# Fitting a nanobody to a Mangrovibacter transcriptional regulator

The site on this Mangrovibacter transcriptional regulator poses a mixed chemical problem. Its largely helical surface sets nonpolar side chains among glutamines and charged residues, so a binder must cover hydrocarbon without stranding polar groups away from water. All structures and outcomes here are model predictions, untested by experiment.

Target sequence: MSHQDIIQTLVEWIDEHIDQPLNIDVVAQKSGYSKWYLQRMFRGVMHQTLGDYIRQRRLAMAAEALRTTERPIFDIAMDYGYVSQQTFSRIFRRQFDRTPTDYRLQA

Starting nanobody: QVKLEESGGGLVQAGGSLRLSCAASGRTFSIFYMGWFRQTPGKERELVAAINWSGSKTHYADSVKGRFTISRDNAKSTVYLQMNSLKPEDTAVYYCAAGVSITRPDYWGPGTQVTVSS

Folding the sequences together gives this model.
Amino acid sequence: MSHQDIIQTLVEWIDEHIDQPLNIDVVAQKSGYSKWYLQRMFRGVMHQTLGDYIRQRRLAMAAEALRTTERPIFDIAMDYGYVSQQTFSRIFRRQFDRTPTDYRLQA
Amino acid sequence: QVKLEESGGGLVQAGGSLRLSCAASGRTFSIFYMGWFRQTPGKERELVAAINWSGSKTHYADSVKGRFTISRDNAKSTVYLQMNSLKPEDTAVYYCAAGVSITRPDYWGPGTQVTVSS
């Protein structure tokens, strides 16, 4: 199995479990590789760190929830692992150039 | 902020090939579905092809399946549309789009004209 194949399978698993506590230790245990080797493979295939990938996917999932549900912004932030709505809003604004409230309200 | 710029459009004879490129600049390219839409005058934009953030999943309109291939290179922040076996009905303005879902893109490029002559 190539590094490409290993990492693509892992990415699919991460996406299916993105709403759970995920960090390098959890992903390494699932993959059966050491943290160091996993990060090396992940960077080689994905051109970003595993932590950055998880953070970015959570942000994208939160953005979709803002537009597809009526759930309170606080609940969405907590579900995707942000320590507070304030932290979520700051990170969200940096990526999308809009607050979560403004993003939700745009057509 | 994400900015999208298409290139590679032009005039081609039926049966020919073109490769469209879409360069993304700004913040994280890798969190978005990327897609190609096309529009002829007087009609709504239609989805041609889409690819998810990792490149692991693709979607094609029935009219282009087997002829068009979407791909992405996240290291270069670029998405491609390889168009083979082009037909006159493929003539349109092609737009690159990005978003957290393929049904509601957050960003659009200015478009590139593709003209297929018989």

Residues are numbered sequentially along each chain, without an antibody numbering scheme. Each candidate makes one swap in the parent, the best design up to that point.

## 1. Tyr107Glu

The predicted verdict on Tyr107Glu is an impaired binder, and the parent stays. The binder's Tyr107, in CDR3, only grazes target Gln95 and Phe96, yet the glutamate candidate cannot be placed reliably. Such faint contacts do not explain the loss; the ring may help support the loop.

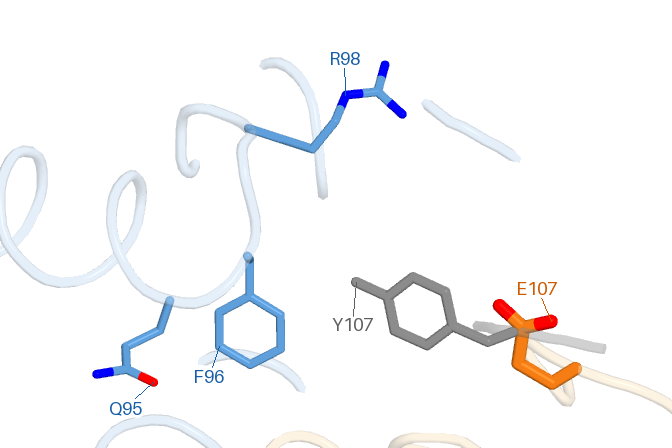
Tyr107Glu near target Gln95, Phe96 and Arg98, with the old side chain gray, the new one orange and target residues blue. The close-ups each come from a single predicted structure, whose polar contacts are dashed; the text follows the consensus of the predictions, so the two can differ.

## 2. Ile31Leu

With Ile31Leu, predicted binding improves, and this candidate becomes the parent. In CDR1, isoleucine rests against target Gln56 and Gln95. Leucine keeps both, reaches Ala60 and Phe96, and adds a backbone hydrogen bond to target Arg57, although the binder's Phe32 draws back from Phe96. Branching farther from the backbone probably fits this space better.

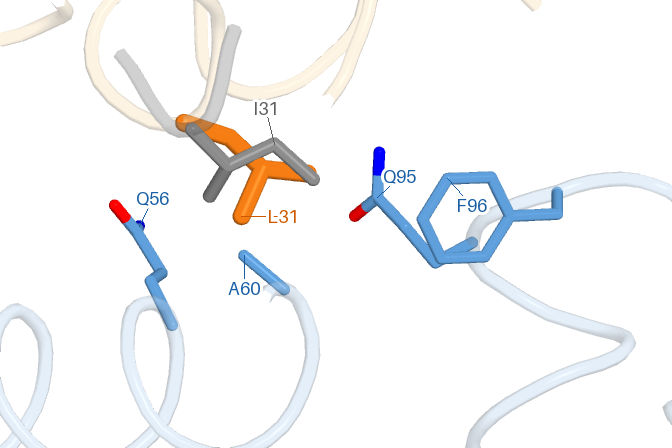
Ile31Leu among target Gln56, Ala60, Gln95 and Phe96.

## 3. Val100Thr

Val100Thr likely binds much worse and is discarded. The CDR3 valine sits against target Ala60, Ala63 and Phe96, while threonine yields no dependable binding geometry. The two are similar in shape, so the probable cost is burying a hydroxyl against nonpolar side chains.

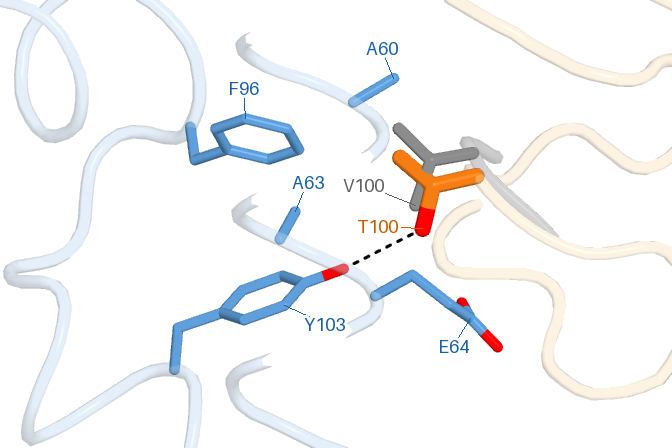
Val100Thr beside target Ala60, Ala63 and Phe96.

## 4. Phe32Tyr

Phe32Tyr comes out about equal to the parent in predicted binding and is not kept. The CDR1 phenylalanine brushes target Gln95 and Phe96. Tyrosine hydrogen-bonds to Gln95, but the binder's Arg27 loses its contacts with target Arg94 and Gln95, perhaps offsetting the gain.

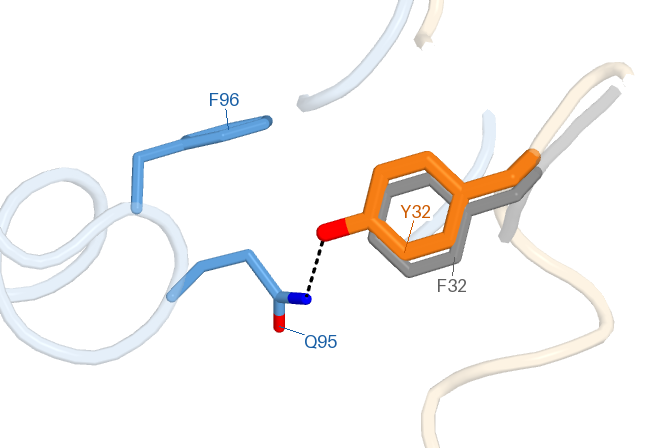
Phe32Tyr near target Gln95 and Phe96.

## 5. Arg104Ile

The model judges Arg104Ile an equivalent binder, so the parent stands. The CDR3 arginine makes backbone-mediated hydrogen bonds with target Arg67 and touches target Ala107; isoleucine merely skims Arg67. Those contacts may be worth little, or removing a positive charge beside another may compensate.

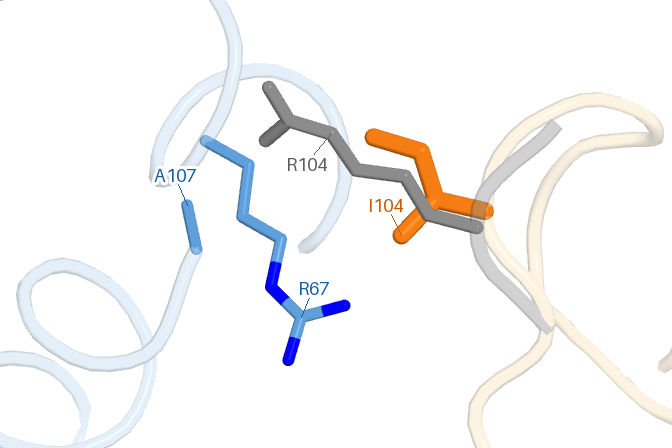
Arg104Ile beside target Arg67 and Ala107.

## 6. Thr28Tyr

Under Thr28Tyr, computed binding is essentially unaffected, and threonine stays. This CDR1 residue touches target Gln56 and hydrogen-bonds to Gln95. Tyrosine lies against both but gives up that bond, while neighboring binder residues gain some hydrogen bonds and lose others. The rearrangement appears to balance out.

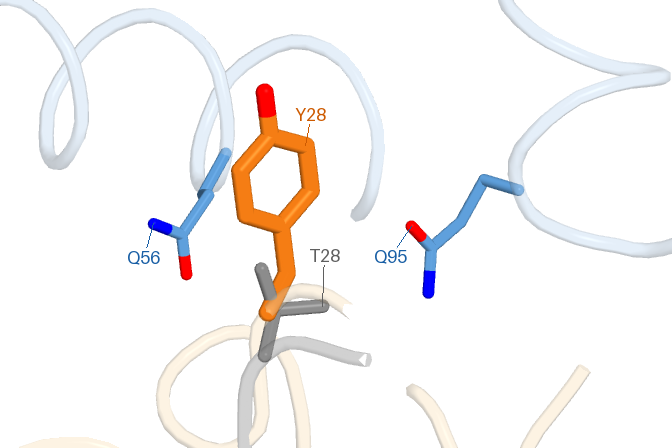
Thr28Tyr with target Gln56 and Gln95.

## 7. Thr28Ser

Thr28Ser likely makes no difference and is set aside. Serine preserves both the contact with target Gln56 and the hydrogen bond to Gln95. Together with the tyrosine result, this suggests that position 28 tolerates a wide range of sizes.

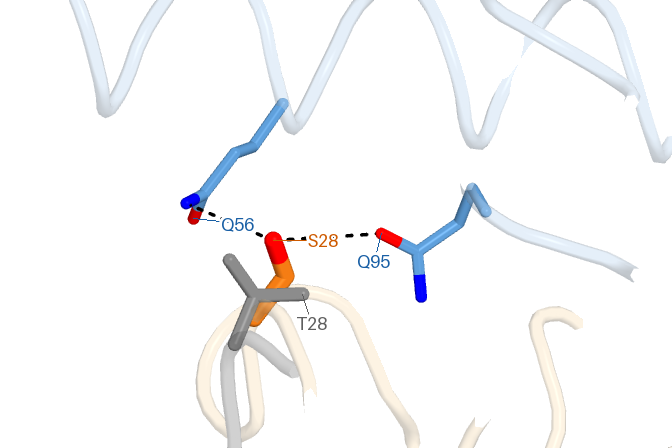
Thr28Ser with target Gln56 and Gln95.

## 8. Ser56Asp

With Ser56Asp, modelled binding is far weaker than the parent's, and the swap is dropped. The CDR2 serine touches target Gln8, whereas the aspartate candidate finds no convincing placement. A carboxylate is costly to strip of water, and target Glu12 nearby may repel it.

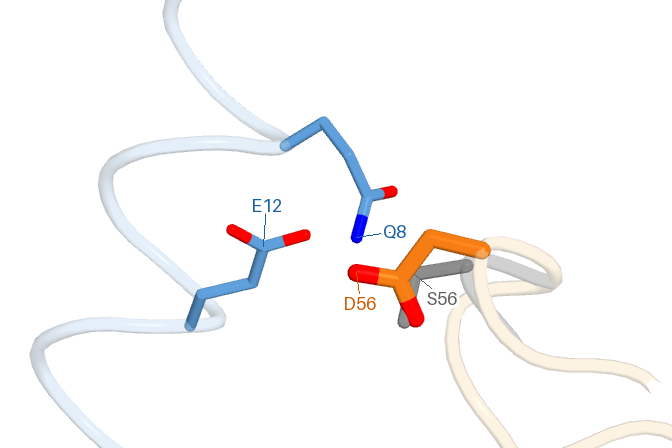
Ser56Asp laid onto the parent's pose, near target Gln8 and Glu12.

## 9. Leu31Tyr

The prediction for Leu31Tyr is a severely impaired binder, so leucine remains. Leucine nestles among target Gln56, Ala60, Gln95 and Phe96; with tyrosine, the complex becomes uncertain. A space that accepts isoleucine and prefers leucine is probably too tight for a long, rigid ring.

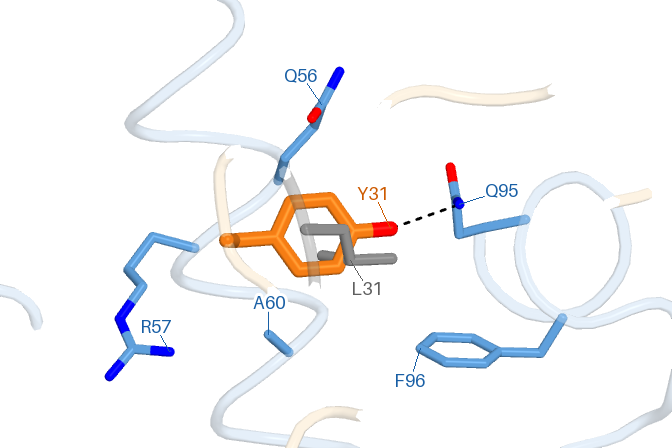
Leu31Tyr among target Gln56, Arg57, Ala60, Gln95 and Phe96.

## 10. Trp53Phe

With Trp53Phe, predicted binding suffers greatly, and the parent is retained. The CDR2 tryptophan lies against target Asp15, Tyr53 and Arg57, hydrogen-bonding to the first two. Phenylalanine gives no trustworthy arrangement, plausibly because it offers less surface and lacks the indole NH donor.

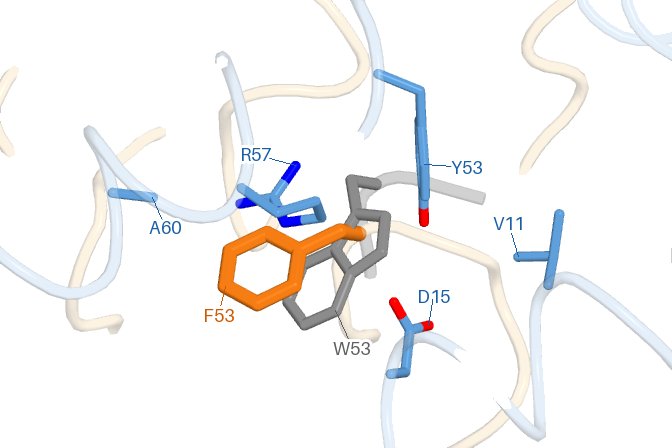
Trp53Phe beside target Asp15, Tyr53 and Arg57.

## 11. Ser54Leu

Ser54Leu likely leaves binding unchanged and is not adopted. This CDR2 serine hydrogen-bonds to target Gln8, while leucine instead touches target Val11 and Met46. With other contacts also shifting, the new nonpolar surface seems only to repay what is lost.

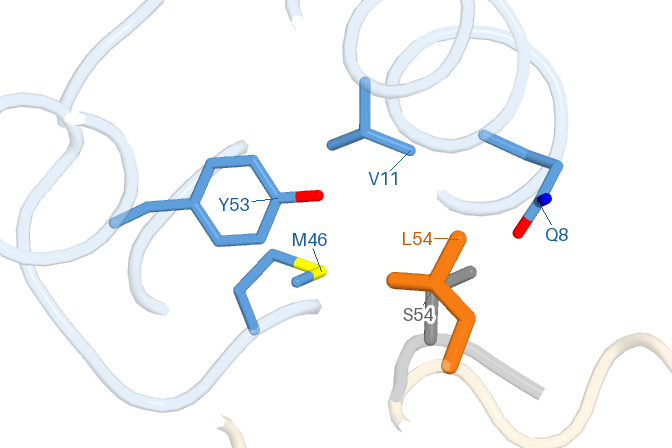
Ser54Leu near target Gln8, Val11 and Met46.

## 12. Trp53Gln

Trp53Gln comes out far weaker than the parent in predicted binding, so tryptophan stays. No reliable complex replaces its contacts with target Asp15, Tyr53 and Arg57. Glutamine can donate hydrogen bonds and phenylalanine is aromatic, but neither suffices, suggesting that the site needs the indole's breadth, perhaps together with its donor.

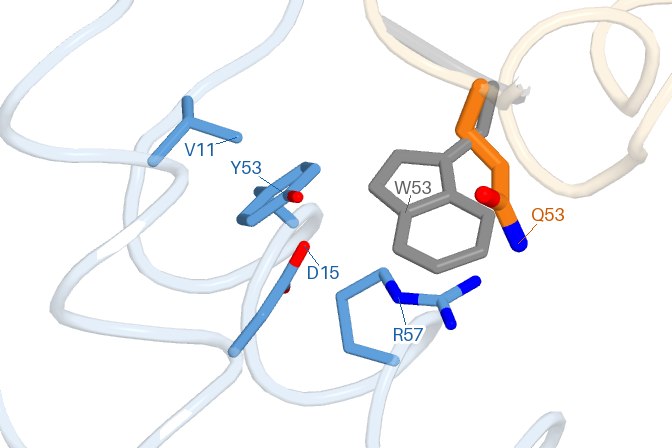
Trp53Gln laid onto the parent's pose, beside target Asp15, Tyr53 and Arg57.

## 13. Phe32Met

The computed verdict on Phe32Met is a badly impaired binder, which is discarded. Methionine leaves the docking unresolved, a result that phenylalanine's slight contact with target Gln95 and Phe96 cannot explain. Since tyrosine is tolerated, an aromatic ring may hold the binder's loops in shape.

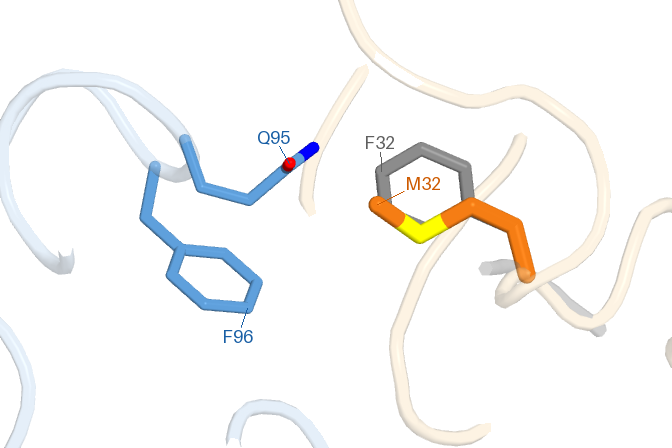
Phe32Met near target Gln95 and Phe96.

## 14. Ser30Thr

As for Ser30Thr, predicted binding holds steady, and the parent is unchanged. Both residues hydrogen-bond from CDR1 to target Gln48 and Gln56. The shared hydroxyl presumably does the work, with room to spare for a methyl group.

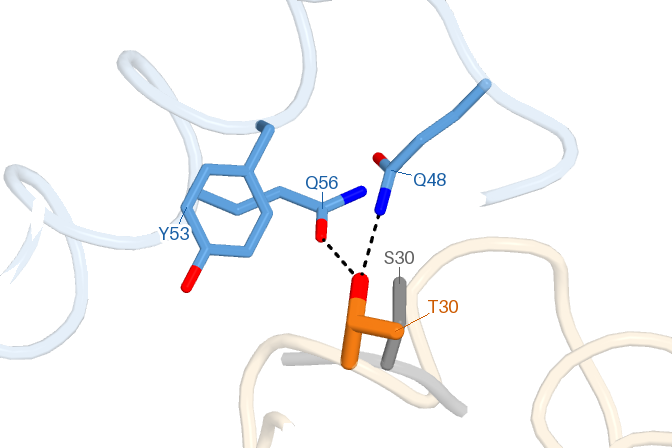
Ser30Thr beside target Gln48 and Gln56.

## 15. Tyr107Ser

Tyr107Ser likely binds much worse and is dropped. Tyrosine's marginal contact with target Gln95 and Phe96 again gives way to an uncertain complex. Because neutral serine fares poorly as well as glutamate, the missing ring is a better explanation than added charge.

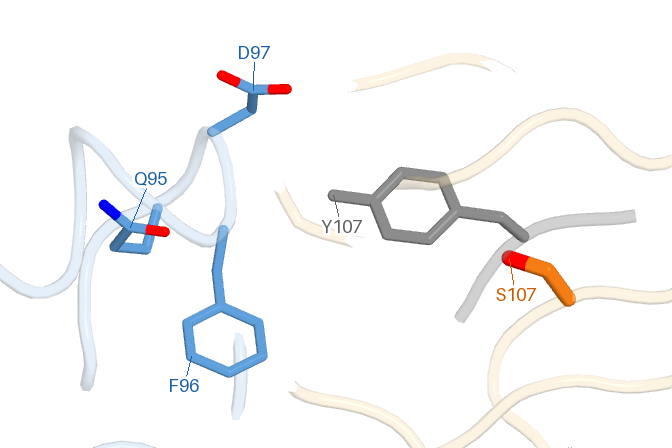
Tyr107Ser near target Gln95, Phe96 and Asp97.

## 16. Ser56Phe

With Ser56Phe, predicted binding is far stronger than the parent's, and the swap is kept. Serine touches only target Gln8; phenylalanine keeps that contact and extends to Val11 and Met46. Covering this nonpolar patch probably explains the gain, consistent with aspartate's poor showing here.

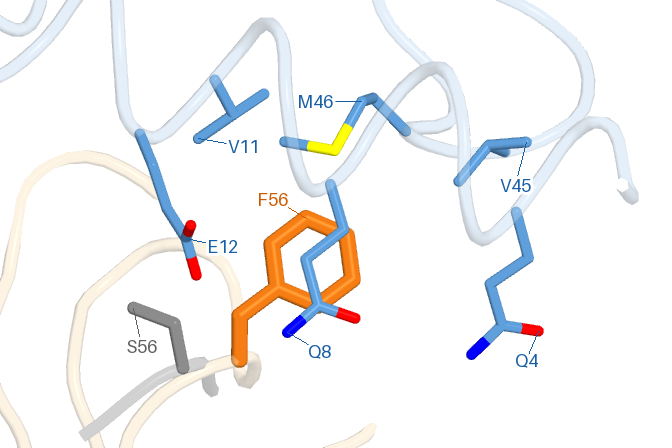
Ser56Phe beside target Gln8, Val11 and Met46.

## The resulting design

The best design combines Ile31Leu and Ser56Phe. It is predicted to bind far better than the starting nanobody, although confidence in its interface is only moderate.

Final nanobody: QVKLEESGGGLVQAGGSLRLSCAASGRTFSLFYMGWFRQTPGKERELVAAINWSGFKTHYADSVKGRFTISRDNAKSTVYLQMNSLKPEDTAVYYCAAGVSITRPDYWGPGTQVTVSS

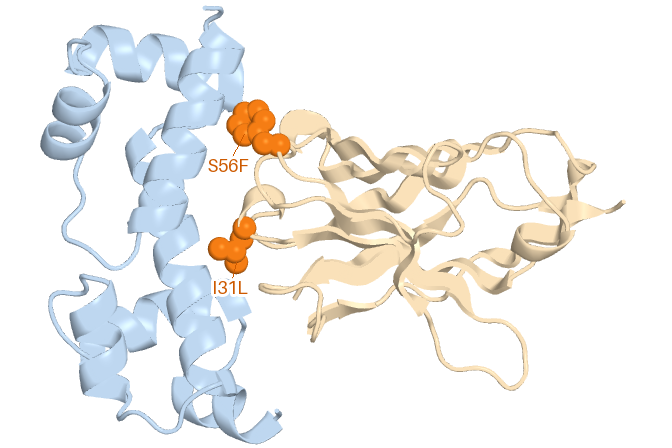
The final complex, with the target pale blue, the binder pale orange and the side chains that differ from the start as orange spheres.

## What this target wants

The predictions favor well-fitted hydrophobic side chains at four binder positions: leucine at 31 against target Gln56, Ala60 and Gln95; tryptophan at 53 against Asp15, Tyr53 and Arg57; phenylalanine at 56 over Val11 and Met46; and valine at 100 against Ala60, Ala63 and Phe96. They also favor retaining aromatic rings at binder positions 32 and 107, despite little direct contact.

Binder positions 28, 30, 54 and 104 accept the swaps tried without predicted gain. The binder's Asp106 forms a salt bridge with target Arg67 and a hydrogen bond to Tyr103, but its importance is untested.

The changes to avoid, according to the model, are a bulky ring at 31, a smaller replacement for tryptophan at 53, negative charge at 56, a hydroxyl at 100 and loss of the ring at 32 or 107.